The target is a bacterial RidA family protein: MSRQNIGKIRSGSGGQSLPFSPAVRAGDFVYVSGQTAMNDQGEIESGGIEFQSHKVFEIIKNILEIAGCKMEDVIKVNVWLDDTRDFAGFNSVFIKHFPKNPPARSTVQSKLVVDAKIEADVVAYKQLS

The starting binder is a 121-residue nanobody (VHH): DVQLVESGGGLVQAGGSLRLSCAASGFLSSAKMLYWGRQAPGKGREWVSFILVSDGIIAYASSVKGRFTISRDNAKNTLYLQMNNLKPEDTALYYCAKFGIDPDAENYTSWGQGTQVTVSS

Backbone model:
Amino acid sequence: MSRQNIGKIRSGSGGQSLPFSPAVRAGDFVYVSGQTAMNDQGEIESGGIEFQSHKVFEIIKNILEIAGCKMEDVIKVNVWLDDTRDFAGFNSVFIKHFPKNPPARSTVQSKLVVDAKIEADVVAYKQLS
Amino acid sequence: DVQLVESGGGLVQAGGSLRLSCAASGFLSSAKMLYWGRQAPGKGREWVSFILVSDGIIAYASSVKGRFTISRDNAKNTLYLQMNNLKPEDTALYYCAKFGIDPDAENYTSWGQGTQVTVSS
Repeated sequence: MSRQNIGKIRSGSGGQSLPFSPAVRAGDFVYVSGQTAMNDQGEIESGGIEFQSHKVFEIIKNILEIAGCKMEDVIKVNVWLDDTRDFAGFNSVFIKHFPKNPPARSTVQSKLVVDAKIEADVVAYKQLS
Repeated sequence: DVQLVESGGGLVQAGGSLRLSCAASGFLSSAKMLYWGRQAPGKGREWVSFILVSDGIIAYASSVKGRFTISRDNAKNTLYLQMNNLKPEDTALYYCAKFGIDPDAENYTSWGQGTQVTVSS
């Protein structure tokens, strides 16, 4: 099984390299690191759950394109929400990014390690032949 | 490397209108997101409005919904923010930003230097 780091390791708020890859490919599977609505300076961009959810999924989409994948190749989404009251707003965004054949999904409330409303990661599957 | 240059800021009385422009040196249509943010003195940056390029979804912060309108002109490679019914709390440095694409570039986000909007009471 071949393994490949996908994408350029990003810098954090202090200019230091982050200790994880944007994604890792293992054969036909691509594992995307957890994403928040973080800008290039390592700051979470202010906004409600709809804005942050859209930003997170656009970041994920960009990383998947590097790996040669599309959003329809996503088979699993893990979602951490800081506030359970944001679930409806998050779902309204999720539907727009996964309108057909939705992936498996886990959504839980959890305090995040940064001041963000949402973090999400995905696993994509695309046969390489 | 994309440069973004904002213009159209100024001093206006409450209730007035301004239209901000953001000229880009590269194609706006190649982005994933186009957006306006603002930063009031002594405060953090906040999002104002965005466009998702691929599907045309537009959204606004609740504080500006119904008063501000984001748009773009791909032929002129320009992003706009029409601001109506301005309030003193809208006083801020307004900047545009472009997110996406080239993972080999150092920045996923390109930012302009901003244009000042000052709303007097």

The site centres on a helical stretch of the target, from about Glu50 to Ile66, and the loops beside it. In the starting complex, the binder's CDR1 and CDR2 gather around target Phe51, His54, Lys55 and Glu58. CDR3 lies against the helix and reaches target Arg10 and Asp40, while framework residues meet the loop at Glu45 and Ser46. Numbering is sequential along each chain and follows no antibody scheme. Every structure and binding effect here is computed rather than measured.

The first round tries Tyr108→His in CDR3, and predicted affinity is about unchanged. The tyrosine rests against target Arg10 and hydrogen-bonds to Asp40 through its backbone. Histidine leaves Arg10 and settles on Asp40, again with a hydrogen bond, in what looks like an even trade. The starting sequence remains the working design, the best so far, on which each new swap is made.

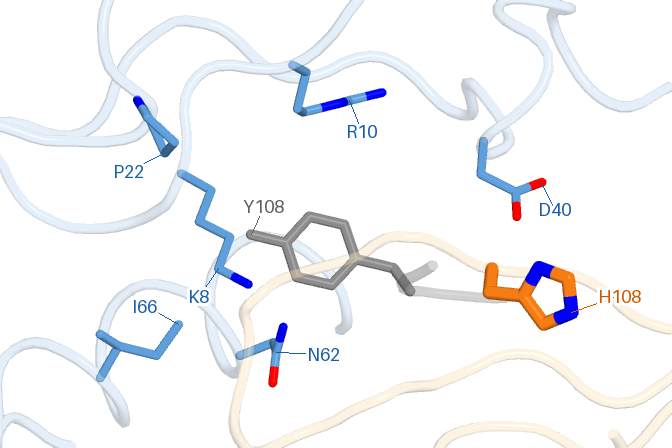
Tyr108→His, with the old side chain in gray, the new one in orange and target residues, including Arg10 and Asp40, in blue. The close-ups each come from a single predicted structure, whose polar contacts are dashed; the description keeps to bonds found in a majority of the models.

Tyr108→Glu also has a neutral predicted effect and is not kept. A carboxylate could in principle pair with target Arg10 or be repelled by Asp40, but the glutamate cannot be placed reliably, so its contacts offer no explanation.

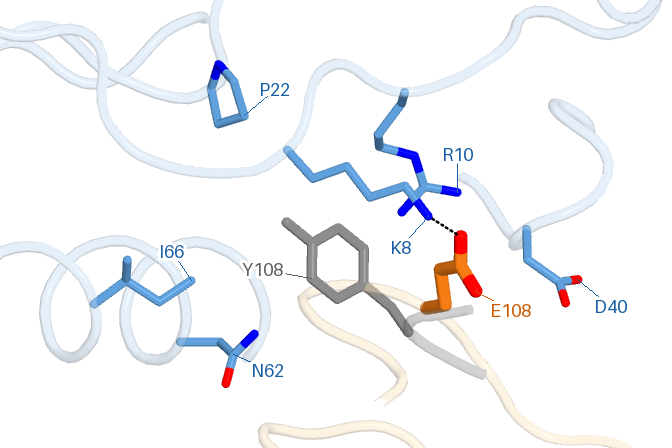
Tyr108→Glu, shown with target Lys8, Arg10, Pro22 and Asp40.

With Lys32→Thr/Tyr108→Phe, predicted affinity holds level and the working design stands. In CDR1, Lys32 had a salt bridge to target Glu65, whereas the shorter threonine sits against Asn62 and hydrogen-bonds to it. Phe108 keeps a ring on target Arg10 but drops the backbone bond to Asp40, and binder Tyr35 loses its bond to target Lys55. Neither that salt bridge nor the Tyr108 hydroxyl seems essential.

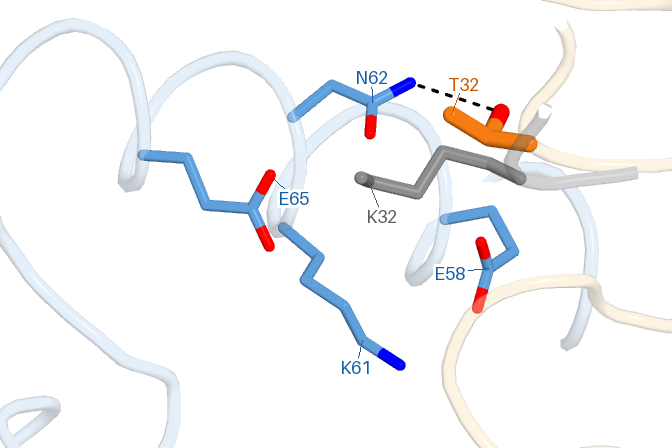
Lys32→Thr beside target Glu58, Lys61, Asn62 and Glu65.

Ile101→Leu, in CDR3, makes no appreciable difference to predicted binding and is set aside. Isoleucine only grazes target Asn62, while leucine lies against both Asn62 and Ile66 and adds a backbone hydrogen bond to Asn62. A fuller set of contacts does not always bring a better prediction.

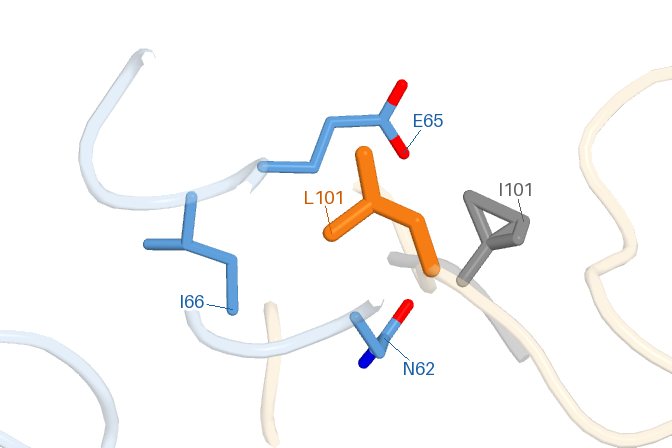
Ile101→Leu near target Asn62, Glu65 and Ile66.

The next round makes Pro103→Glu in CDR3, and the predicted effect is positive. Proline sits against target Ile66 and glutamate hardly reaches it, so the local contact does not explain the gain. The binder shifts, however: its Lys32 now lies on target Glu58 and hydrogen-bonds to Asn62, and its Asp55 forms a salt bridge with Lys61. In exchange, binder Met33 and Phe99 leave Glu58, and Tyr35 loses its bond to Lys55. Removing the rigid proline may let the loop, and with it the whole domain, seat more comfortably. Glu103 enters the working design.

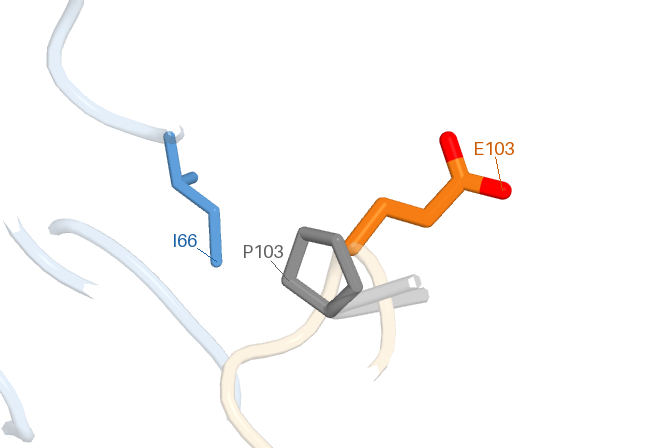
Pro103→Glu next to target Ile66.

Predicted affinity increases with Asn107→Leu, further along CDR3. Asparagine hydrogen-bonds to the backbone of target Met38. Leucine gives up that bond and nestles among target Arg10, Met38, Asn39, Asp40 and Ile59, while binder Ile101 comes off Ile59. Methionine, isoleucine and the aliphatic stem of arginine offer a greasy surface, and covering it is probably worth more than the polar bond. The swap is carried forward.

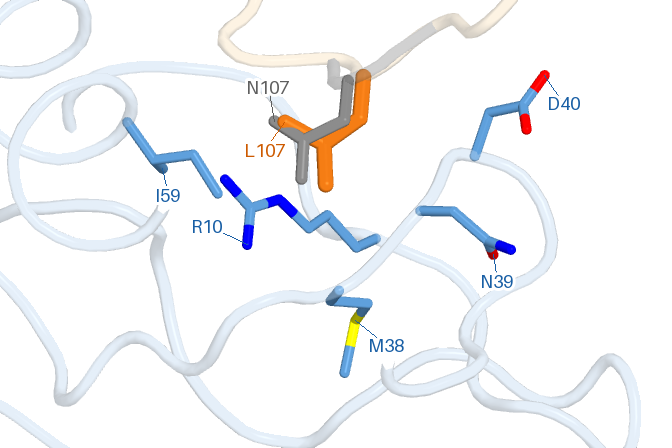
Asn107→Leu among target Arg10, Met38, Asn39, Asp40 and Ile59.

Ser54→Tyr, in CDR2, has a negative predicted effect. Serine hydrogen-bonds to target Lys61, which tyrosine merely brushes. Both carry a hydroxyl, but the ring presumably holds it too far out to meet the lysine. Ser54 stays.

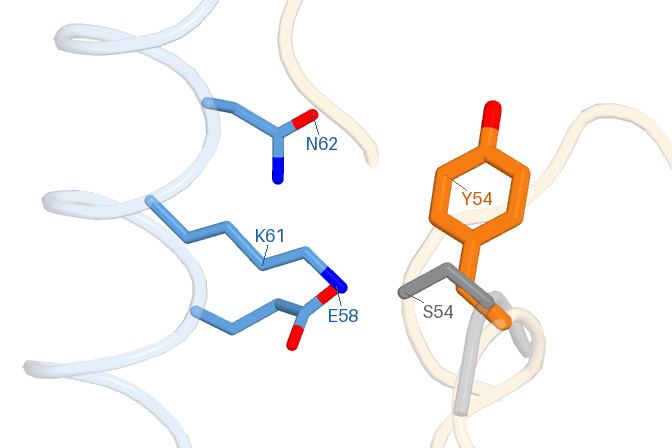
Ser54→Tyr with target Glu58, Lys61 and Asn62.

For the CDR3 pair Gly100→Thr/Glu106→Gln, the predicted effect is positive. Position 100 has no stable contact with the target before or after. Glu106 only skims target Lys8, whereas glutamine hydrogen-bonds to its backbone; binder Leu107 meanwhile draws away from target Asn39 and Asp40. An amide can donate a bond to a backbone carbonyl, which a carboxylate cannot, and threonine may stiffen the loop relative to glycine. This round cannot divide the credit, and both swaps join the working design.

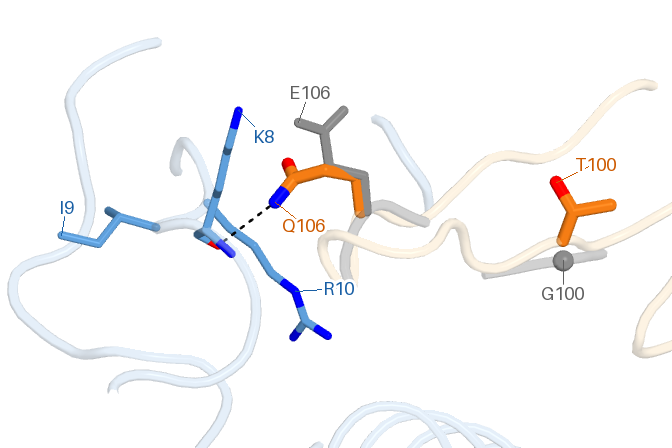
Gly100→Thr/Glu106→Gln, shown with target Lys8, Ile9 and Arg10.

Ile57→Phe in CDR2 leaves predicted affinity about where it was. The ring keeps isoleucine's contact with target Lys96 and extends to His54, and binder Tyr35 meets target Phe51. Against that, binder Leu52 and Asp55 move away from target Glu58, which relieves a like-charge approach, and Asp55 loses its salt bridge to Lys61. Gains and losses appear to cancel, and Ile57 is retained.

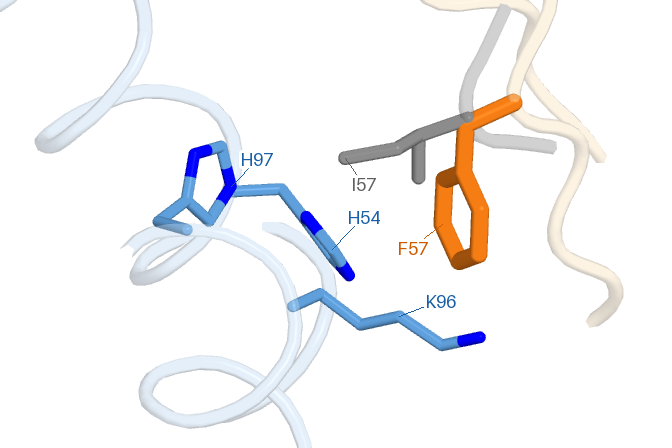
Ile57→Phe beside target His54, Lys96 and His97.

In the same loop, Leu52→Ile is neutral in the prediction and is not adopted. Both isomers lie against target Glu58, and isoleucine also reaches His54. Either branching pattern seems to suit this part of the helix.

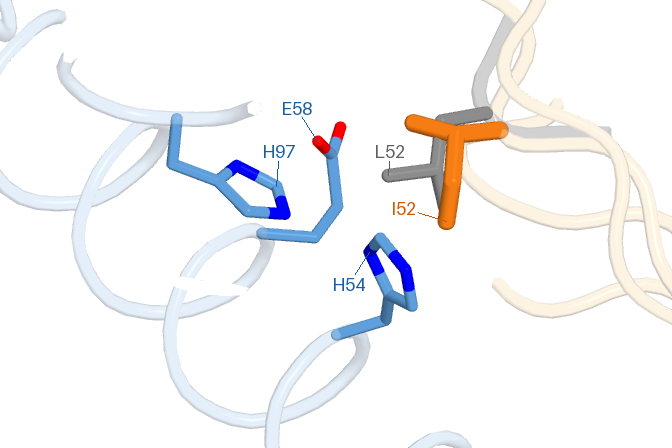
Leu52→Ile near target His54, Glu58 and His97.

Predicted affinity decreases with Phe99→Leu/Asp102→Glu in CDR3, so neither swap is kept. Phenylalanine spans target Lys55 and Ile59, but the smaller leucine reaches only Lys55. Position 102 trades a glancing contact with target Ile66 for one with Asn62. Binder Tyr35 and Ile101 gain some packing, yet Lys32 loses its packing against target Asn62, and Asp104 loses both its backbone bond and its salt bridge to target Lys8. Poorer cover of the helix or a disturbed loop could be responsible, and the two swaps cannot be separated here.

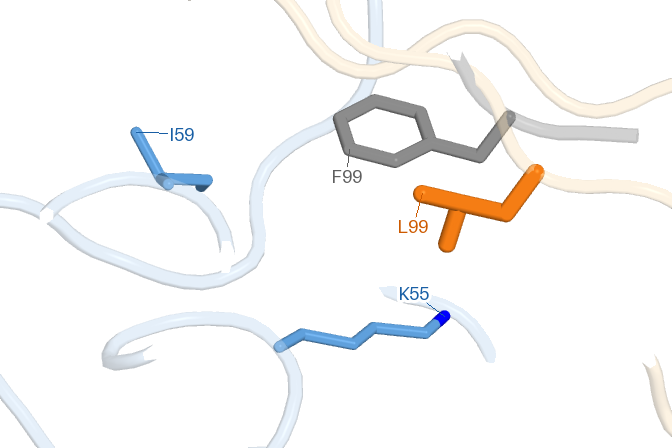
Phe99→Leu with target Lys55 and Ile59.

Tyr35→Gln, at the end of CDR1, produces no real change in predicted binding. The tyrosine's hydrogen bond to target Glu45 gives way to glutamine resting against Phe51, apparently a contact of similar worth. The working design keeps its tyrosine.

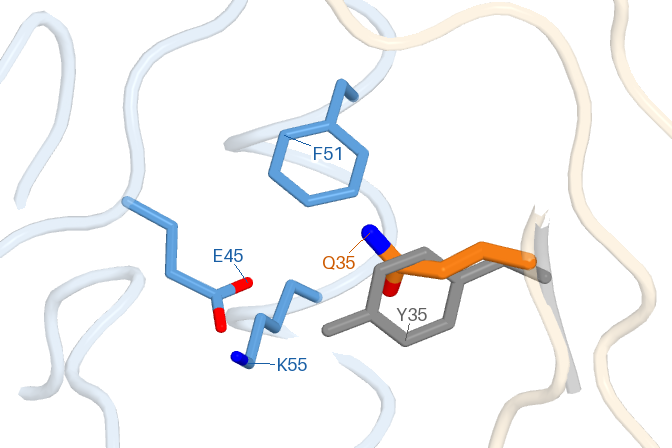
Tyr35→Gln among target Glu45, Phe51 and Lys55.

With Asp102→Gly, the predicted effect is negative, and the swap is dropped. Both residues make only slight contact with target Ile66, so the cause is probably indirect. Binder Asp104 loses its salt bridge to target Lys8 and Leu52 comes off Glu58, although Trp111 picks up target Glu45. A flexible glycine may loosen the CDR3 conformation that presents its neighbours to the target.

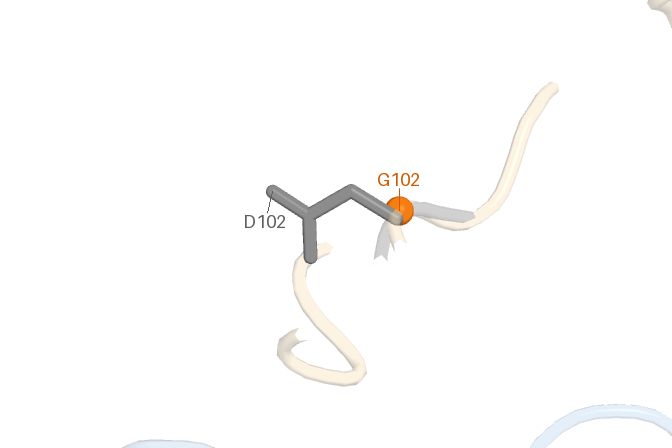
Asp102→Gly, with no target residue near enough to be drawn.

Leu107→Ala lowers predicted affinity. Leucine covers target Arg10, Met38 and Ile59, while alanine reaches none of them and only grazes Asn39 and Asp40. Binder Gln106 also loses its bond to the backbone of target Lys8, and a new contact between binder Tyr108 and Asp40 evidently does not compensate. Taken with the asparagine result, this suggests that position 107 needs both bulk and nonpolar character. Leucine stays.

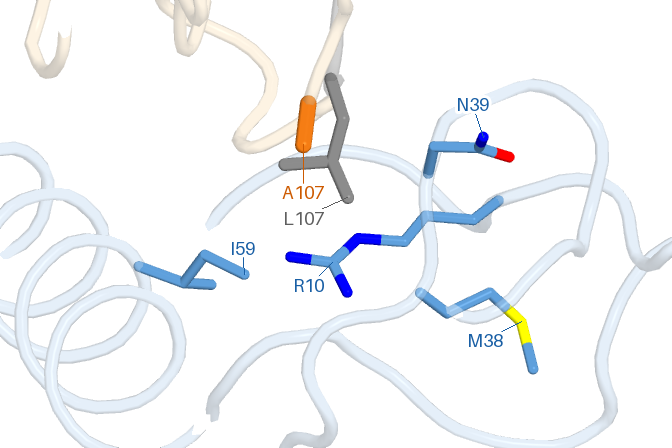
Leu107→Ala beside target Arg10, Met38, Asn39 and Ile59.

Asp104→Thr in CDR3 has essentially no predicted effect and is not taken up. Threonine gives up the salt bridge to target Lys8 but still lies against that residue and keeps the hydrogen bond between the two backbones. Binder Leu52 also slips off target Glu58. The main-chain pairing at 104 may matter more than the charge.

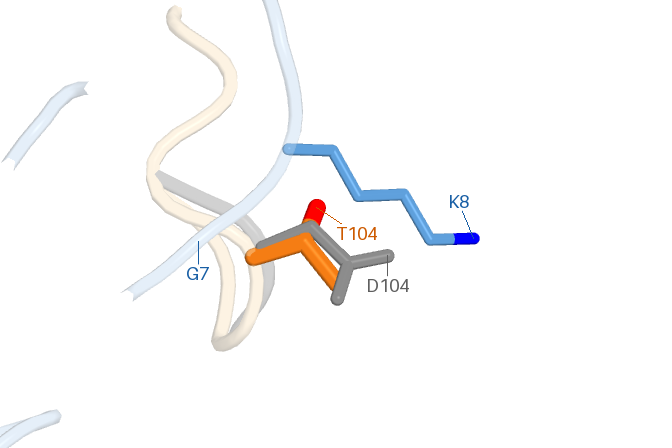
Asp104→Thr next to target Gly7 and Lys8.

When Ile101→Asp/Asp104→Thr is tried, predicted affinity decreases sharply, and the pair is discarded. In the working design Ile101 lies on target Ile59 and Asn62, whereas aspartate retains only a faint contact with Asn62. Thr104 now has no lasting hold on the target, and binder Ala105 leaves target Arg10 and Pro22 for Ile66. Binder Lys32 turns from target Asn62 to Glu65, and Gln106 comes to rest on Lys8. Since Asp104→Thr alone is neutral, the damage points to Asp101, at least in this combination. A charge is costly to bury against a nonpolar surface, and avoiding that probably displaces the loop.

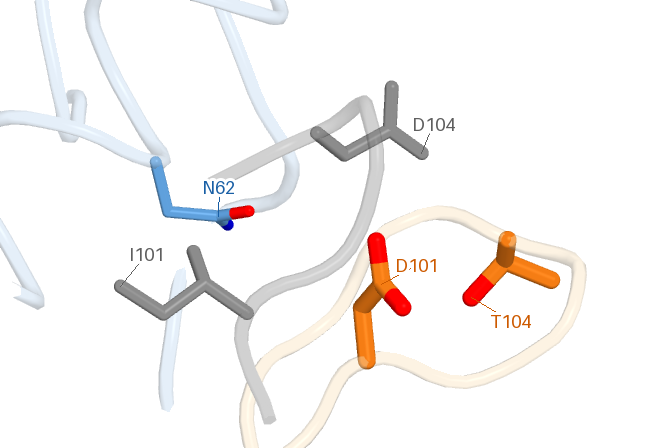
Ile101→Asp/Asp104→Thr near target Asn62, with the old binder laid onto the new pose.

Asp104→Glu/Gln106→Glu has a negative predicted effect and is not kept. Glu104 preserves the backbone pairing with target Lys8 but loses the packing and the salt bridge. Glu106 lies against Lys8 without glutamine's bond to its backbone, and binder Leu107 loses touch with target Met38. This fits a preference for an amide at 106, though that position is never changed alone.

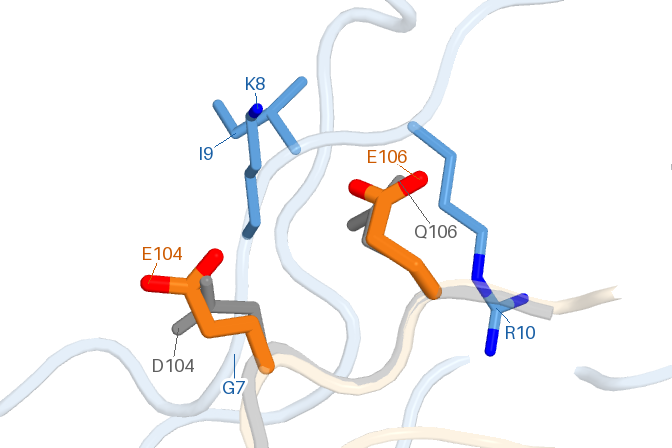
Asp104→Glu/Gln106→Glu with target Gly7, Lys8, Ile9 and Arg10.

The best design overall carries Gly100→Thr/Pro103→Glu/Glu106→Gln/Asn107→Leu. Its predicted binding is far better than that of the start, and its interface is modelled with confidence.

Its sequence is: DVQLVESGGGLVQAGGSLRLSCAASGFLSSAKMLYWGRQAPGKGREWVSFILVSDGIIAYASSVKGRFTISRDNAKNTLYLQMNNLKPEDTALYYCAKFTIDEDAQLYTSWGQGTQVTVSS

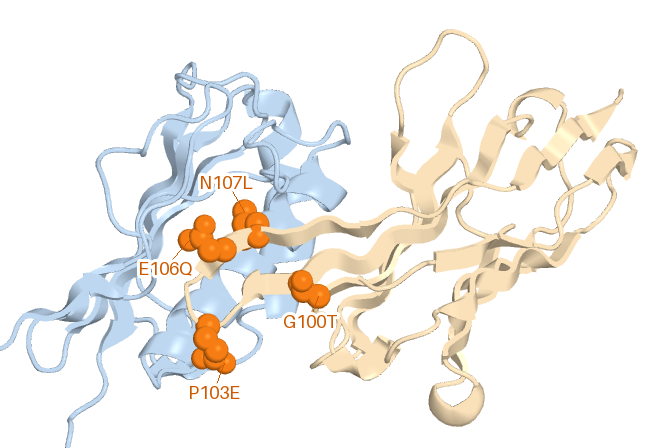
The whole final complex, with the target in pale blue, the binder in pale orange and the side chains that differ from the start as orange spheres.

For this target, the predictions favor a binder that covers the helix with nonpolar side chains and fastens CDR3 to the loop around Lys8. Binder Met33, Trp47 and Phe50 surround target Phe51, though none of them is varied. Phe99, Ile101 and Leu107 converge on target Ile59, and the clearest preferences lie here: a sizeable aliphatic side chain at 107 and an uncharged, aliphatic one at 101, with the ring at 99 probably worth keeping. Around that core, the favored polar contacts are a small hydrogen-bonding residue at 54 for target Lys61, backbone pairing from 104 to Lys8 and, less certainly, an amide at 106. Glutamate is preferred to proline at 103, despite making little contact. Positions 32, 35, 52, 57 and 108 tolerate the alternatives tried without gaining from them. The predictions argue against a carboxylate at 101, glycine at 102, a bulky ring at 54, and a small or polar residue at 107.